# Editing a helical minibinder against pyridoxamine 5'-phosphate oxidase

An arginine stands out from the β-strands that form this site on pyridoxamine 5'-phosphate oxidase from Actinomycetes. Its side chain offers a binder both a positive charge and a long stem to lean against, on a surface otherwise rich in valines and threonines.

Target sequence: MKGQELGVLTRRQCLDLLERVRVGRLVFTEDALPAVQPVNFRLWHDDVVIRVAGGPKLTAAIEHQVVAFQADELDADLRTGWSVTVVGHAEPITDVDEQVQIAGTFVHPWAEGRRDHFVRIRTEKVTGRVLRDHATPHYQGNNTTGEFQDSARQAHM

Starting minibinder: GKTIREWAERARRLFRELLSEASPEQAEFLRAAEALDSSIFSELLRDPKGTPELAQFYFESFRDRSENIMS

In silico complex, binder last:
Amino acid sequence: MKGQELGVLTRRQCLDLLERVRVGRLVFTEDALPAVQPVNFRLWHDDVVIRVAGGPKLTAAIEHQVVAFQADELDADLRTGWSVTVVGHAEPITDVDEQVQIAGTFVHPWAEGRRDHFVRIRTEKVTGRVLRDHATPHYQGNNTTGEFQDSARQAHM
Amino acid sequence: GKTIREWAERARRLFRELLSEASPEQAEFLRAAEALDSSIFSELLRDPKGTPELAQFYFESFRDRSENIMS
């Protein structure tokens, strides 16, 4: 497909892209059925950590199972962007010092002592792709070579 | 080229092909990932901005992920 370059990303590139967004999709099994839920997340020591608001029910549903997590960012014209998928085991974060540190990376509107639960998704399988517009021979005087780039630039097939 | 629905069908076919060769652990990872794939294609089918080209991009991303699981 001329004019576009689809790049396969390294693990480090995938993790760096995940740092650019705050919401992704979590897929897990609940009562033997698949469930999909948008989640707030942060990258923490190279794992995906989600904040589970509203109590321990989601935590209990996903702990110790394999889950899939995905985040993406596509520009308004759908010419540039990226998608990253993580598949791995989910486990609760129970170390108190770690809980305190990671809680500081999430916004809490109330500043109260509300207890959130945090679940770590191990980055056991991490893959990603960049969708970008590499101006073809026209740009070879003009082409964006690129590695990956943020949204807002034109790039797609 | 393919429609969004045809890209989704291609992804389901790939999942079934890989599952038939998967170890129990690989199958666990593939099953978790397939539900994600289905969710994304369903969103694309409902989204006025959804296009076959975007569906192809997601399919290729999913194929890469599945190959990583199988490796």

That arginine is the target's Arg129. In the starting design, binder helix 3 surrounds it with Phe57, Glu60, Arg63 and Asp64. Binder helix 2 lays Phe29, Ala32 and Leu36 over the target's valine-rich patch, and its Glu43 forms a salt bridge with target Arg25.

Every structure and effect described here is computed, and none rests on a binding measurement. Each candidate is made from the best design so far, called the parent, and is compared with it. Edited residues always belong to the binder.

## Glu53Leu/Gln56Tyr

Both edits put more hydrophobic side chains on helix 3, where Glu53 only grazes target Met1 and Gln56 has no lasting partner on the target.

The candidate ranks far worse and cannot be placed on the target with confidence. The sparse original contacts do not explain this, though exposed polar residues may help the binder's own helix. The parent stays.

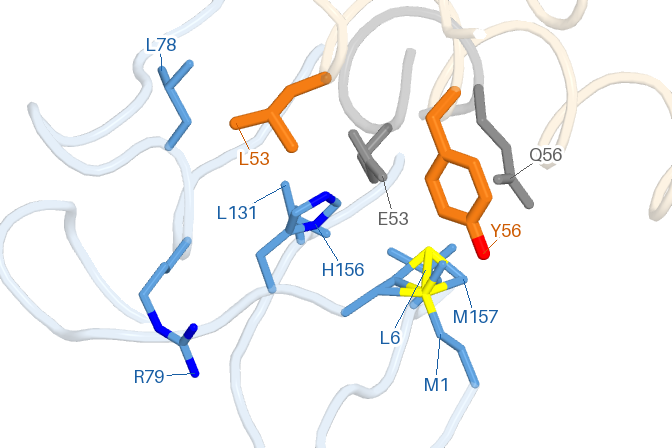
Glu53Leu/Gln56Tyr is laid onto the parent's pose near target Met1, Leu6, Leu78 and Leu131, with old side chains gray, new ones orange and target residues blue. Dashes in these pictures mark polar contacts in a single prediction; the text goes by what most predictions agree on, which may be fewer bonds.

## Ala32Val/Ser61Asn

Ala32 on helix 2 rests against target Val66 and Val67, while Ser61 on helix 3 just reaches target Arg129. Each edit enlarges a small residue.

The pair is inferior by the score and is dropped. Val32 adds target Ala68 to its contacts, and Asn61 settles against Arg129, so more contact need not mean a better design. Either larger side chain may hinder the seating of its helix.

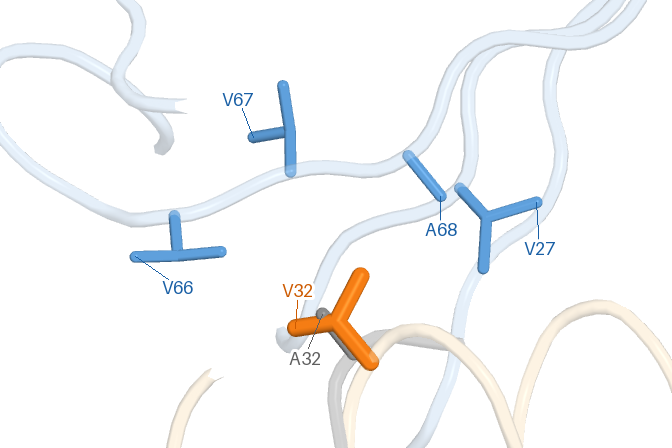
Ala32Val is shown beside target Val27, Val66, Val67 and Ala68.

## Thr3Ser

This edit removes a methyl group from Thr3, a loop residue near the binder's N-terminus with no persistent target contact.

It ranks worse, and threonine remains. Ser3 does not engage the target either, so the interface offers no explanation. An effect on the start of the first helix is possible.

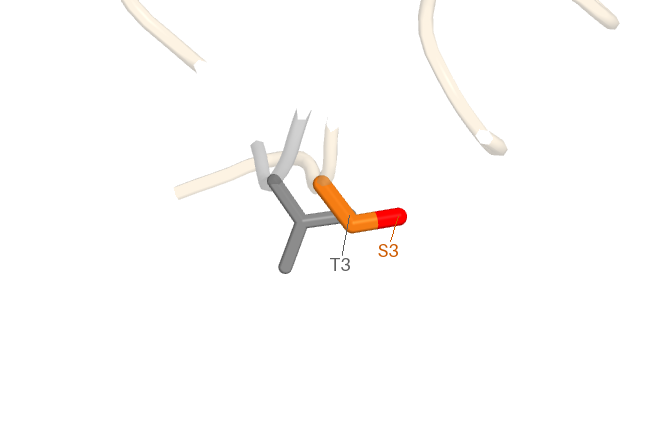
Thr3Ser is shown with no target residue near enough to draw.

## Leu54Val/Phe57Tyr

On helix 3, Leu54 lies against target Leu74 and Leu78, and Phe57 against target Leu6, Ser83, Arg129 and Leu131. The edits shorten the first and add a hydroxyl to the second.

Together they are predicted to be very damaging, and no reliable binding arrangement emerges. Valine has less reach than leucine and suits a helix less well, while the hydroxyl may lack a partner. Either could be responsible, and neither is kept.

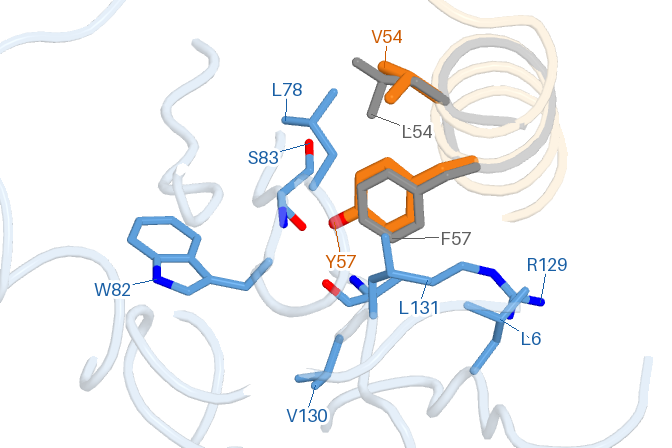
Leu54Val/Phe57Tyr is overlaid on the parent's pose among target Leu78, Trp82, Ser83, Arg129 and Leu131.

## Ala32Tyr/Glu53Ser/Phe57Gln

A large ring replaces Ala32 next to target Val66 and Val67, and serine replaces Glu53, which skims target Met1. Phe57 gives way to a polar amide beside target Leu6, Ser83, Arg129 and Leu131.

The candidate is far inferior by the score, and its position on the target is uncertain. Crowding at binder position 32 and lost aromatic packing at 57 are both plausible causes. The parent is unchanged.

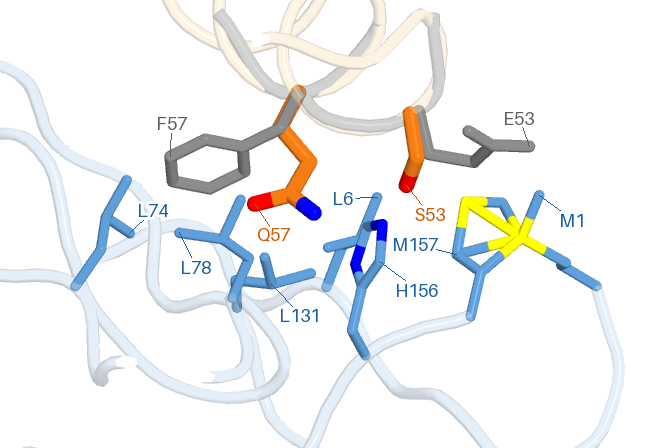
Phe57Gln and Glu53Ser are laid onto the parent's pose near target Met1, Leu6, Leu74, Leu78 and Leu131.

## Gln56Ile/Phe57Leu/Asp64Thr

All three edits fall on helix 3. Gln56 makes no consistent target contact, Phe57 sits in the patch around target Arg129 and Leu131, and Asp64 forms a salt bridge with that arginine.

This set ranks far worse, yields no trustworthy pose and is discarded. It removes a ring and a complementary charge while adding β-branched residues to a helix, and the likely costs cannot be separated.

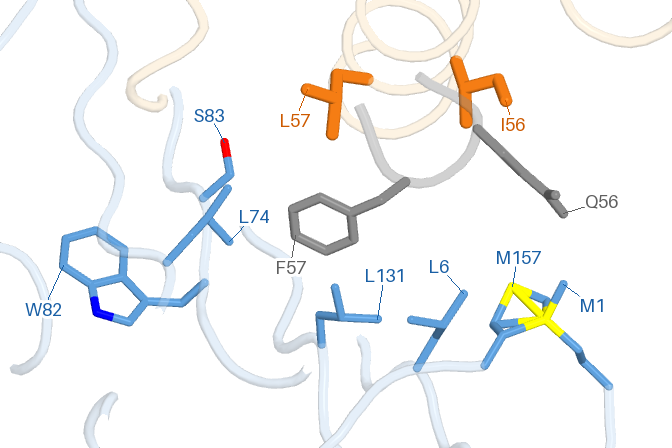
Phe57Leu and Gln56Ile are overlaid on the parent's pose near target Leu6, Trp82, Ser83 and Leu131.

## Phe29Leu/Arg65Ile

Phe29 on helix 2 spreads over target Val66, Val87, Gly88, His89, Glu124 and Lys125. Arg65 on helix 3 lies across target Thr85 and Val87.

The candidate ranks far better and becomes the parent. The binder shifts, bringing Leu29 against target Val27, Phe28, Val66 and Val67, and Ile65 against target Ala68 and Thr85. Binder Glu28 moves from target Val66 to Thr29, and binder Ala32 leaves its valines to join its neighbour Arg31 at target Pro34.

Compact aliphatic side chains probably fit this largely uncharged patch better than a broad ring and a long cation. Since the edits arrive together, the credit belongs to the pair.

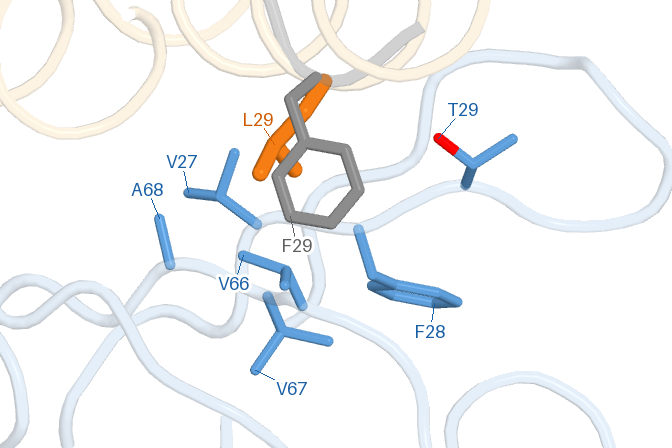
Phe29Leu is shown with the old binder laid onto the new pose, beside target Val27, Phe28, Val66 and Val67.

## Ala32Val/Tyr58Met/Glu60Arg

Ala32 now touches target Pro34. On helix 3, Tyr58 hydrogen-bonds to target Asp72 and leans on target Leu74, while Glu60 forms a salt bridge with target Arg129.

These edits are predicted to be very damaging and are not carried forward. In a shifted pose, Val32 meets target Val66, Val67 and Ala68, and binder Leu29 moves toward target Val87 and Lys125. Met58 touches target Ser83 without the hydrogen bond, and Arg60 lies against Arg129 without the salt bridge. The lost polar pairings are a likely cause, though Val32 may contribute.

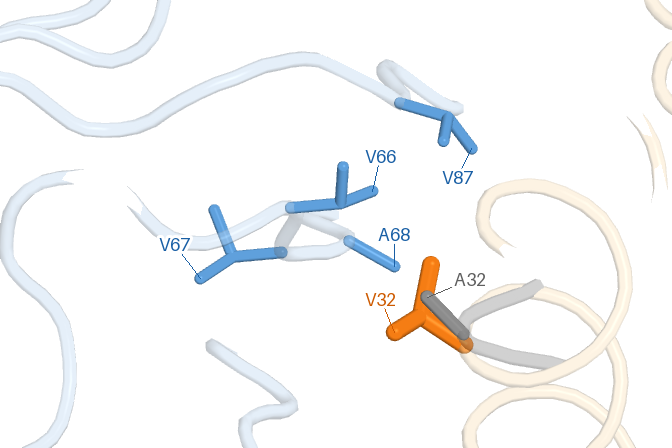
Ala32Val is shown with the old binder laid onto the new pose, near target Val66, Val67, Ala68 and Val87.

## Lys49Glu

Lys49, in the loop before helix 3, hydrogen-bonds to the backbone of target Ala76, forms a salt bridge with target Asp77 and rests on target Leu78. The edit reverses its charge.

The candidate ranks far worse, so lysine stays. Glu49 still touches Leu78, but it loses the hydrogen bond and puts a negative charge beside Asp77. Binder Thr51 also parts from target Gln4. This target loop appears to favor a positively charged hydrogen-bond donor.

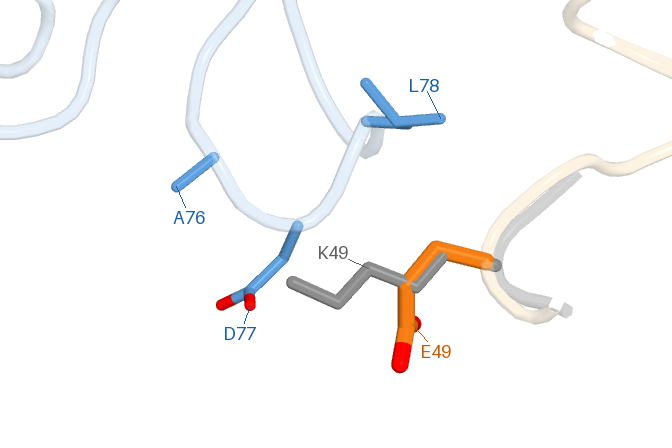
Lys49Glu is shown with target Ala76, Asp77 and Leu78.

## Tyr58Asn

Tyr58, which bonds to target Asp72 and touches target Leu74, is exchanged for a shorter polar residue.

By the score, the result is far inferior to the parent and is set aside. Asn58 finds no stable target contact. Binder Arg31 also loses target Pro34, and binder Ile65 loses target Ala68. Asparagine can donate a hydrogen bond, but it probably cannot span the distance that tyrosine does.

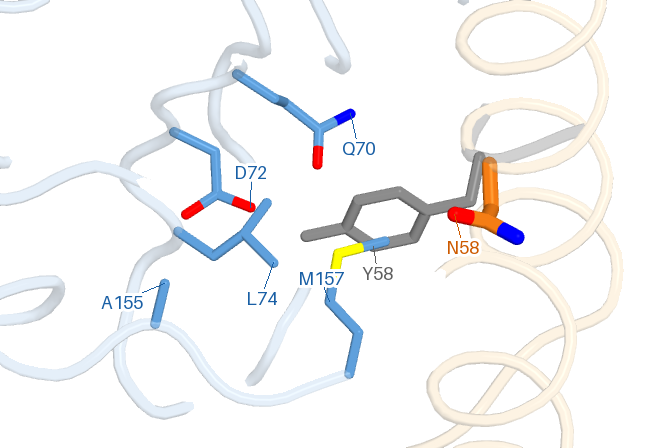
Tyr58Asn is shown near target Gln70, Asp72 and Leu74.

## Ser39Val

Ser39 on helix 2 only brushes Met157 at the target's C-terminus. Valine makes the position hydrophobic.

The edit is predicted to be advantageous and joins the parent. Val39 nestles against target Val27 and Val36, plausibly extending the nonpolar face of helix 2 over surface that serine leaves unused. The pose also shifts: binder Glu28 returns to target Val66, and binder Leu29 trades target Val27 and Phe28 for Val87 and Lys125. Some of the gain may come from this reseating.

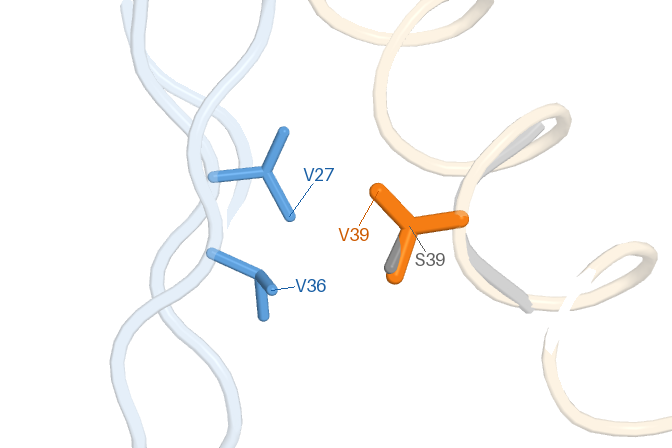
Ser39Val is shown with the old binder laid onto the new pose, beside target Val27 and Val36.

## Ser61Ile

Ser61 makes only glancing contact with target Thr127 and Arg129. Isoleucine adds branched bulk in the middle of helix 3.

The candidate ranks far worse and is not kept. Ile61 reaches target Ser83 and Arg129, but the binder moves. Its Leu29 leaves target Val87 and Lys125 for Val67, and its Glu28 leaves target Val66 for Thr29. In this parent, making room for isoleucine seems to disturb the fit of helix 2.

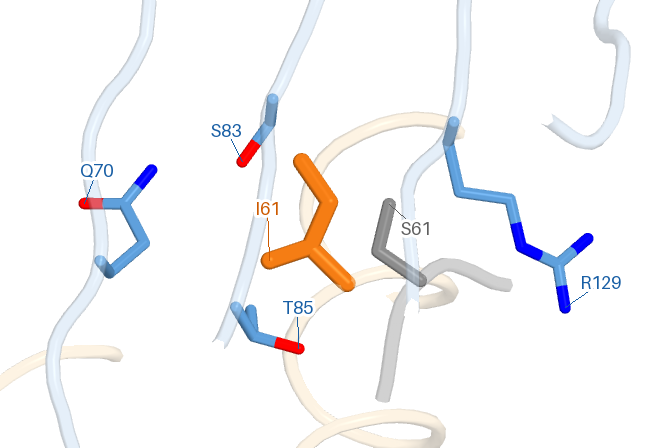
Ser61Ile is shown among target Gln70, Ser83, Thr85 and Arg129.

## Tyr58Ala

Here Tyr58, still hydrogen-bonded to target Asp72, is cut back to a methyl group.

The change is predicted to be very damaging, and tyrosine is retained. Ala58 has no lasting hold on the target, and as the pose shifts, binder Ile40 and Asn68 lose target Arg25 and Thr127, respectively. Alanine suits helices well, so the likely cost is the missing ring and hydroxyl, which methionine and asparagine also lack.

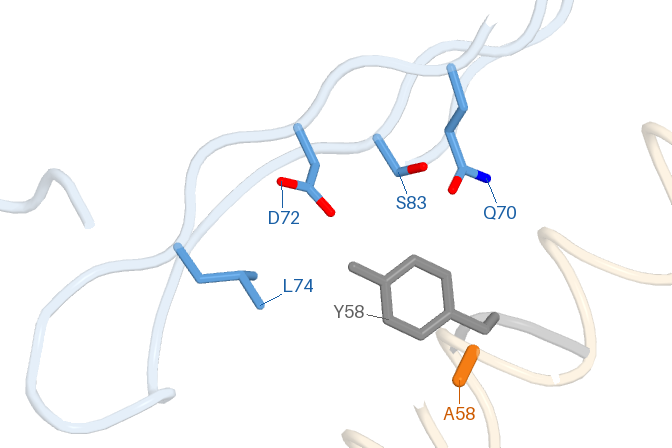
Tyr58Ala is shown near target Gln70, Asp72, Leu74 and Ser83.

## Phe57Leu

In this parent, Phe57 lies against target Trp82, Ser83, Arg129, Val130 and Leu131. Leucine keeps the position hydrophobic with a smaller side chain.

The candidate is far inferior by the score, and the parent stands. Leu57 retains only Arg129 and Leu131, and binder Leu29 loses target Lys125. Hydrophobicity alone seems insufficient here, and the flat phenyl ring probably covers the patch in a way leucine cannot.

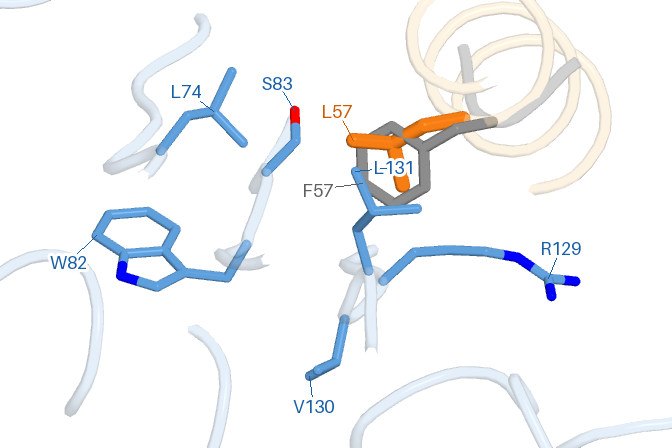
Phe57Leu is shown with target Trp82, Ser83, Arg129, Val130 and Leu131.

## Asn68Asp

Asn68, near the end of helix 3, rests on target Thr127. Aspartate has nearly the same shape and a negative charge.

The edit is predicted to be tolerated, ranking about level with the parent, which is kept. Asp68 still touches Thr127, while binder Ile40 loses target Arg25. The new charge forms no salt bridge, which may be why it brings no gain.

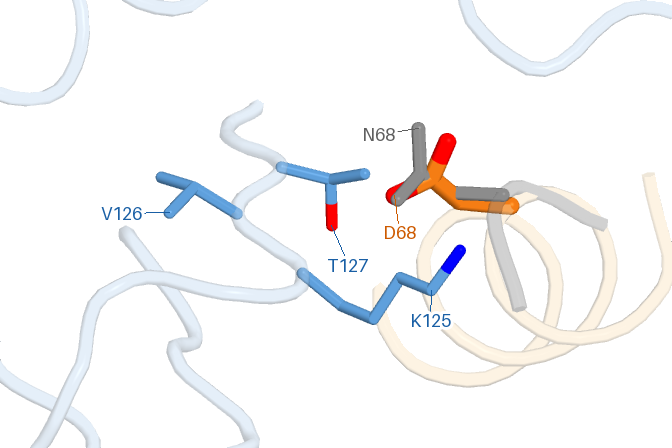
Asn68Asp is shown beside target Lys125, Val126 and Thr127.

## Asp47Gly/Leu54Phe

Asp47 in the binder's loop lightly touches target Leu78, and Leu54 sits against the same residue. One loses its side chain and the other gains a ring.

The pair ranks far worse and is dropped. Gly47 makes no regular target contact, and Phe54 leaves Leu78 for target Leu74 and Leu131. Binder Tyr58 gains Leu74, while binder Asn68 loses target Thr127. A looser loop or the redirected packing could account for the decline.

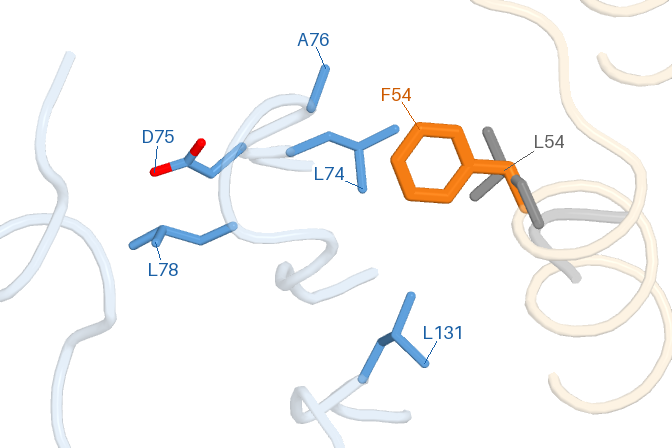
Leu54Phe is shown near target Leu74, Ala76, Leu78 and Leu131.

## Arg46Ala/Ser61Ile/Asn68Gln

Arg46 on helix 2 has no settled partner on the target. Ser61 grazes target Thr127 and Arg129, and Asn68 lies against that threonine.

This candidate is superior by the score and becomes the parent. Ala46 stays clear of the target, Ile61 leans on Arg129, and Gln68 makes backbone hydrogen bonds with target Lys125 and Val126. Binder Leu36 gains target Thr85 as binder Ile65 loses it, and binder Leu29 and Ile40 release target Lys125 and Arg25, respectively.

Ser61Ile alone ranks far worse in the same parent, so its companions matter. Glutamine's extra reach may secure the helix end and let isoleucine fit without displacing the binder, but its effect is not separated from that of Arg46Ala.

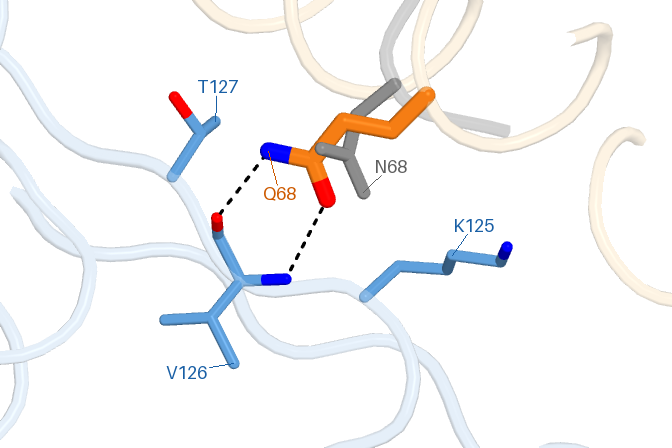
Asn68Gln is shown with target Lys125, Val126 and Thr127.

## Ala35Trp/Val39Trp/Gln68Phe

On helix 2, Ala35 sits just within reach of target Val27 and Pro34, and Val39 meets target Val36. Gln68 makes its backbone hydrogen bonds with target Lys125 and Val126. All three become aromatic.

The set is predicted to be very damaging, leaves no dependable placement and is not adopted. The tryptophans may be too large to fit between helix and strands, and a phenylalanine side chain cannot hydrogen-bond as glutamine does.

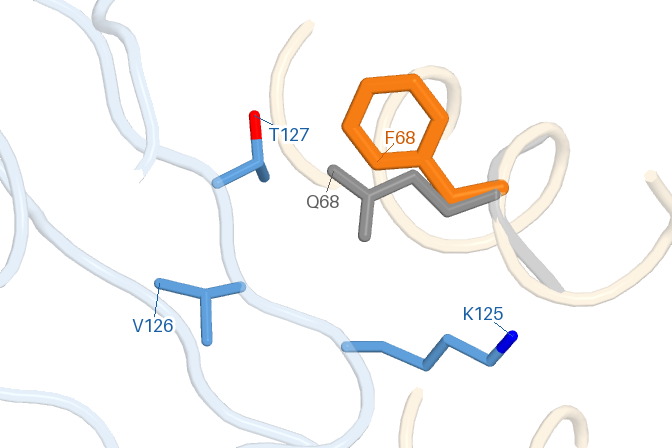
Gln68Phe is laid onto the parent's pose beside target Lys125, Val126 and Thr127.

## The resulting design and what the target favors

The best design carries Phe29Leu/Ser39Val/Arg46Ala/Ser61Ile/Arg65Ile/Asn68Gln. It ranks far better than the start, and its interface is predicted with confidence.

Final sequence: GKTIREWAERARRLFRELLSEASPEQAELLRAAEALDSVIFSELLADPKGTPELAQFYFEIFRDISEQIMS

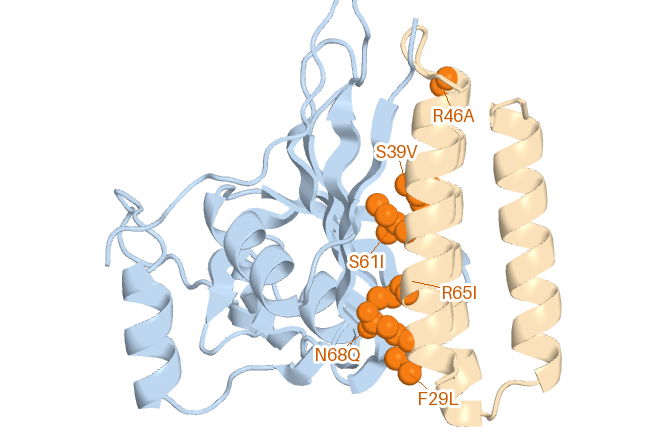
The whole final complex shows the target in pale blue and the binder in pale orange, with side chains that differ from the start as orange spheres.

Along helix 2, the predictions favor modest aliphatic side chains. Binder Leu29, Ala32, Leu36 and Val39 cover target Val27, Val36, Val66, Val67 and Val87, and binder Glu43 pairs with target Arg25. Every candidate that enlarges Ala32 or adds tryptophans here ranks lower, though each also carries other edits.

The clearest preferences come from single edits: phenylalanine at binder position 57 for the patch around target Trp82 and Leu131, tyrosine at 58 to reach target Asp72, and lysine over glutamate at 49 beside the target's acidic loop. Binder Leu54 meets that loop at Leu78.

Further along helix 3, the favored design keeps Glu60 and Asp64 in salt bridges with target Arg129. It also sets a nonpolar Ile65 and a hydrogen-bonding Gln68 along the target strand from Lys125 to Thr127, both supported only as parts of combined edits. Binder Ile61 is likewise favored only alongside Ala46 and Gln68. The predictions argue against shrinking the rings at binder positions 57 and 58, reversing charges that complement the target, and adding bulk merely to gain contact.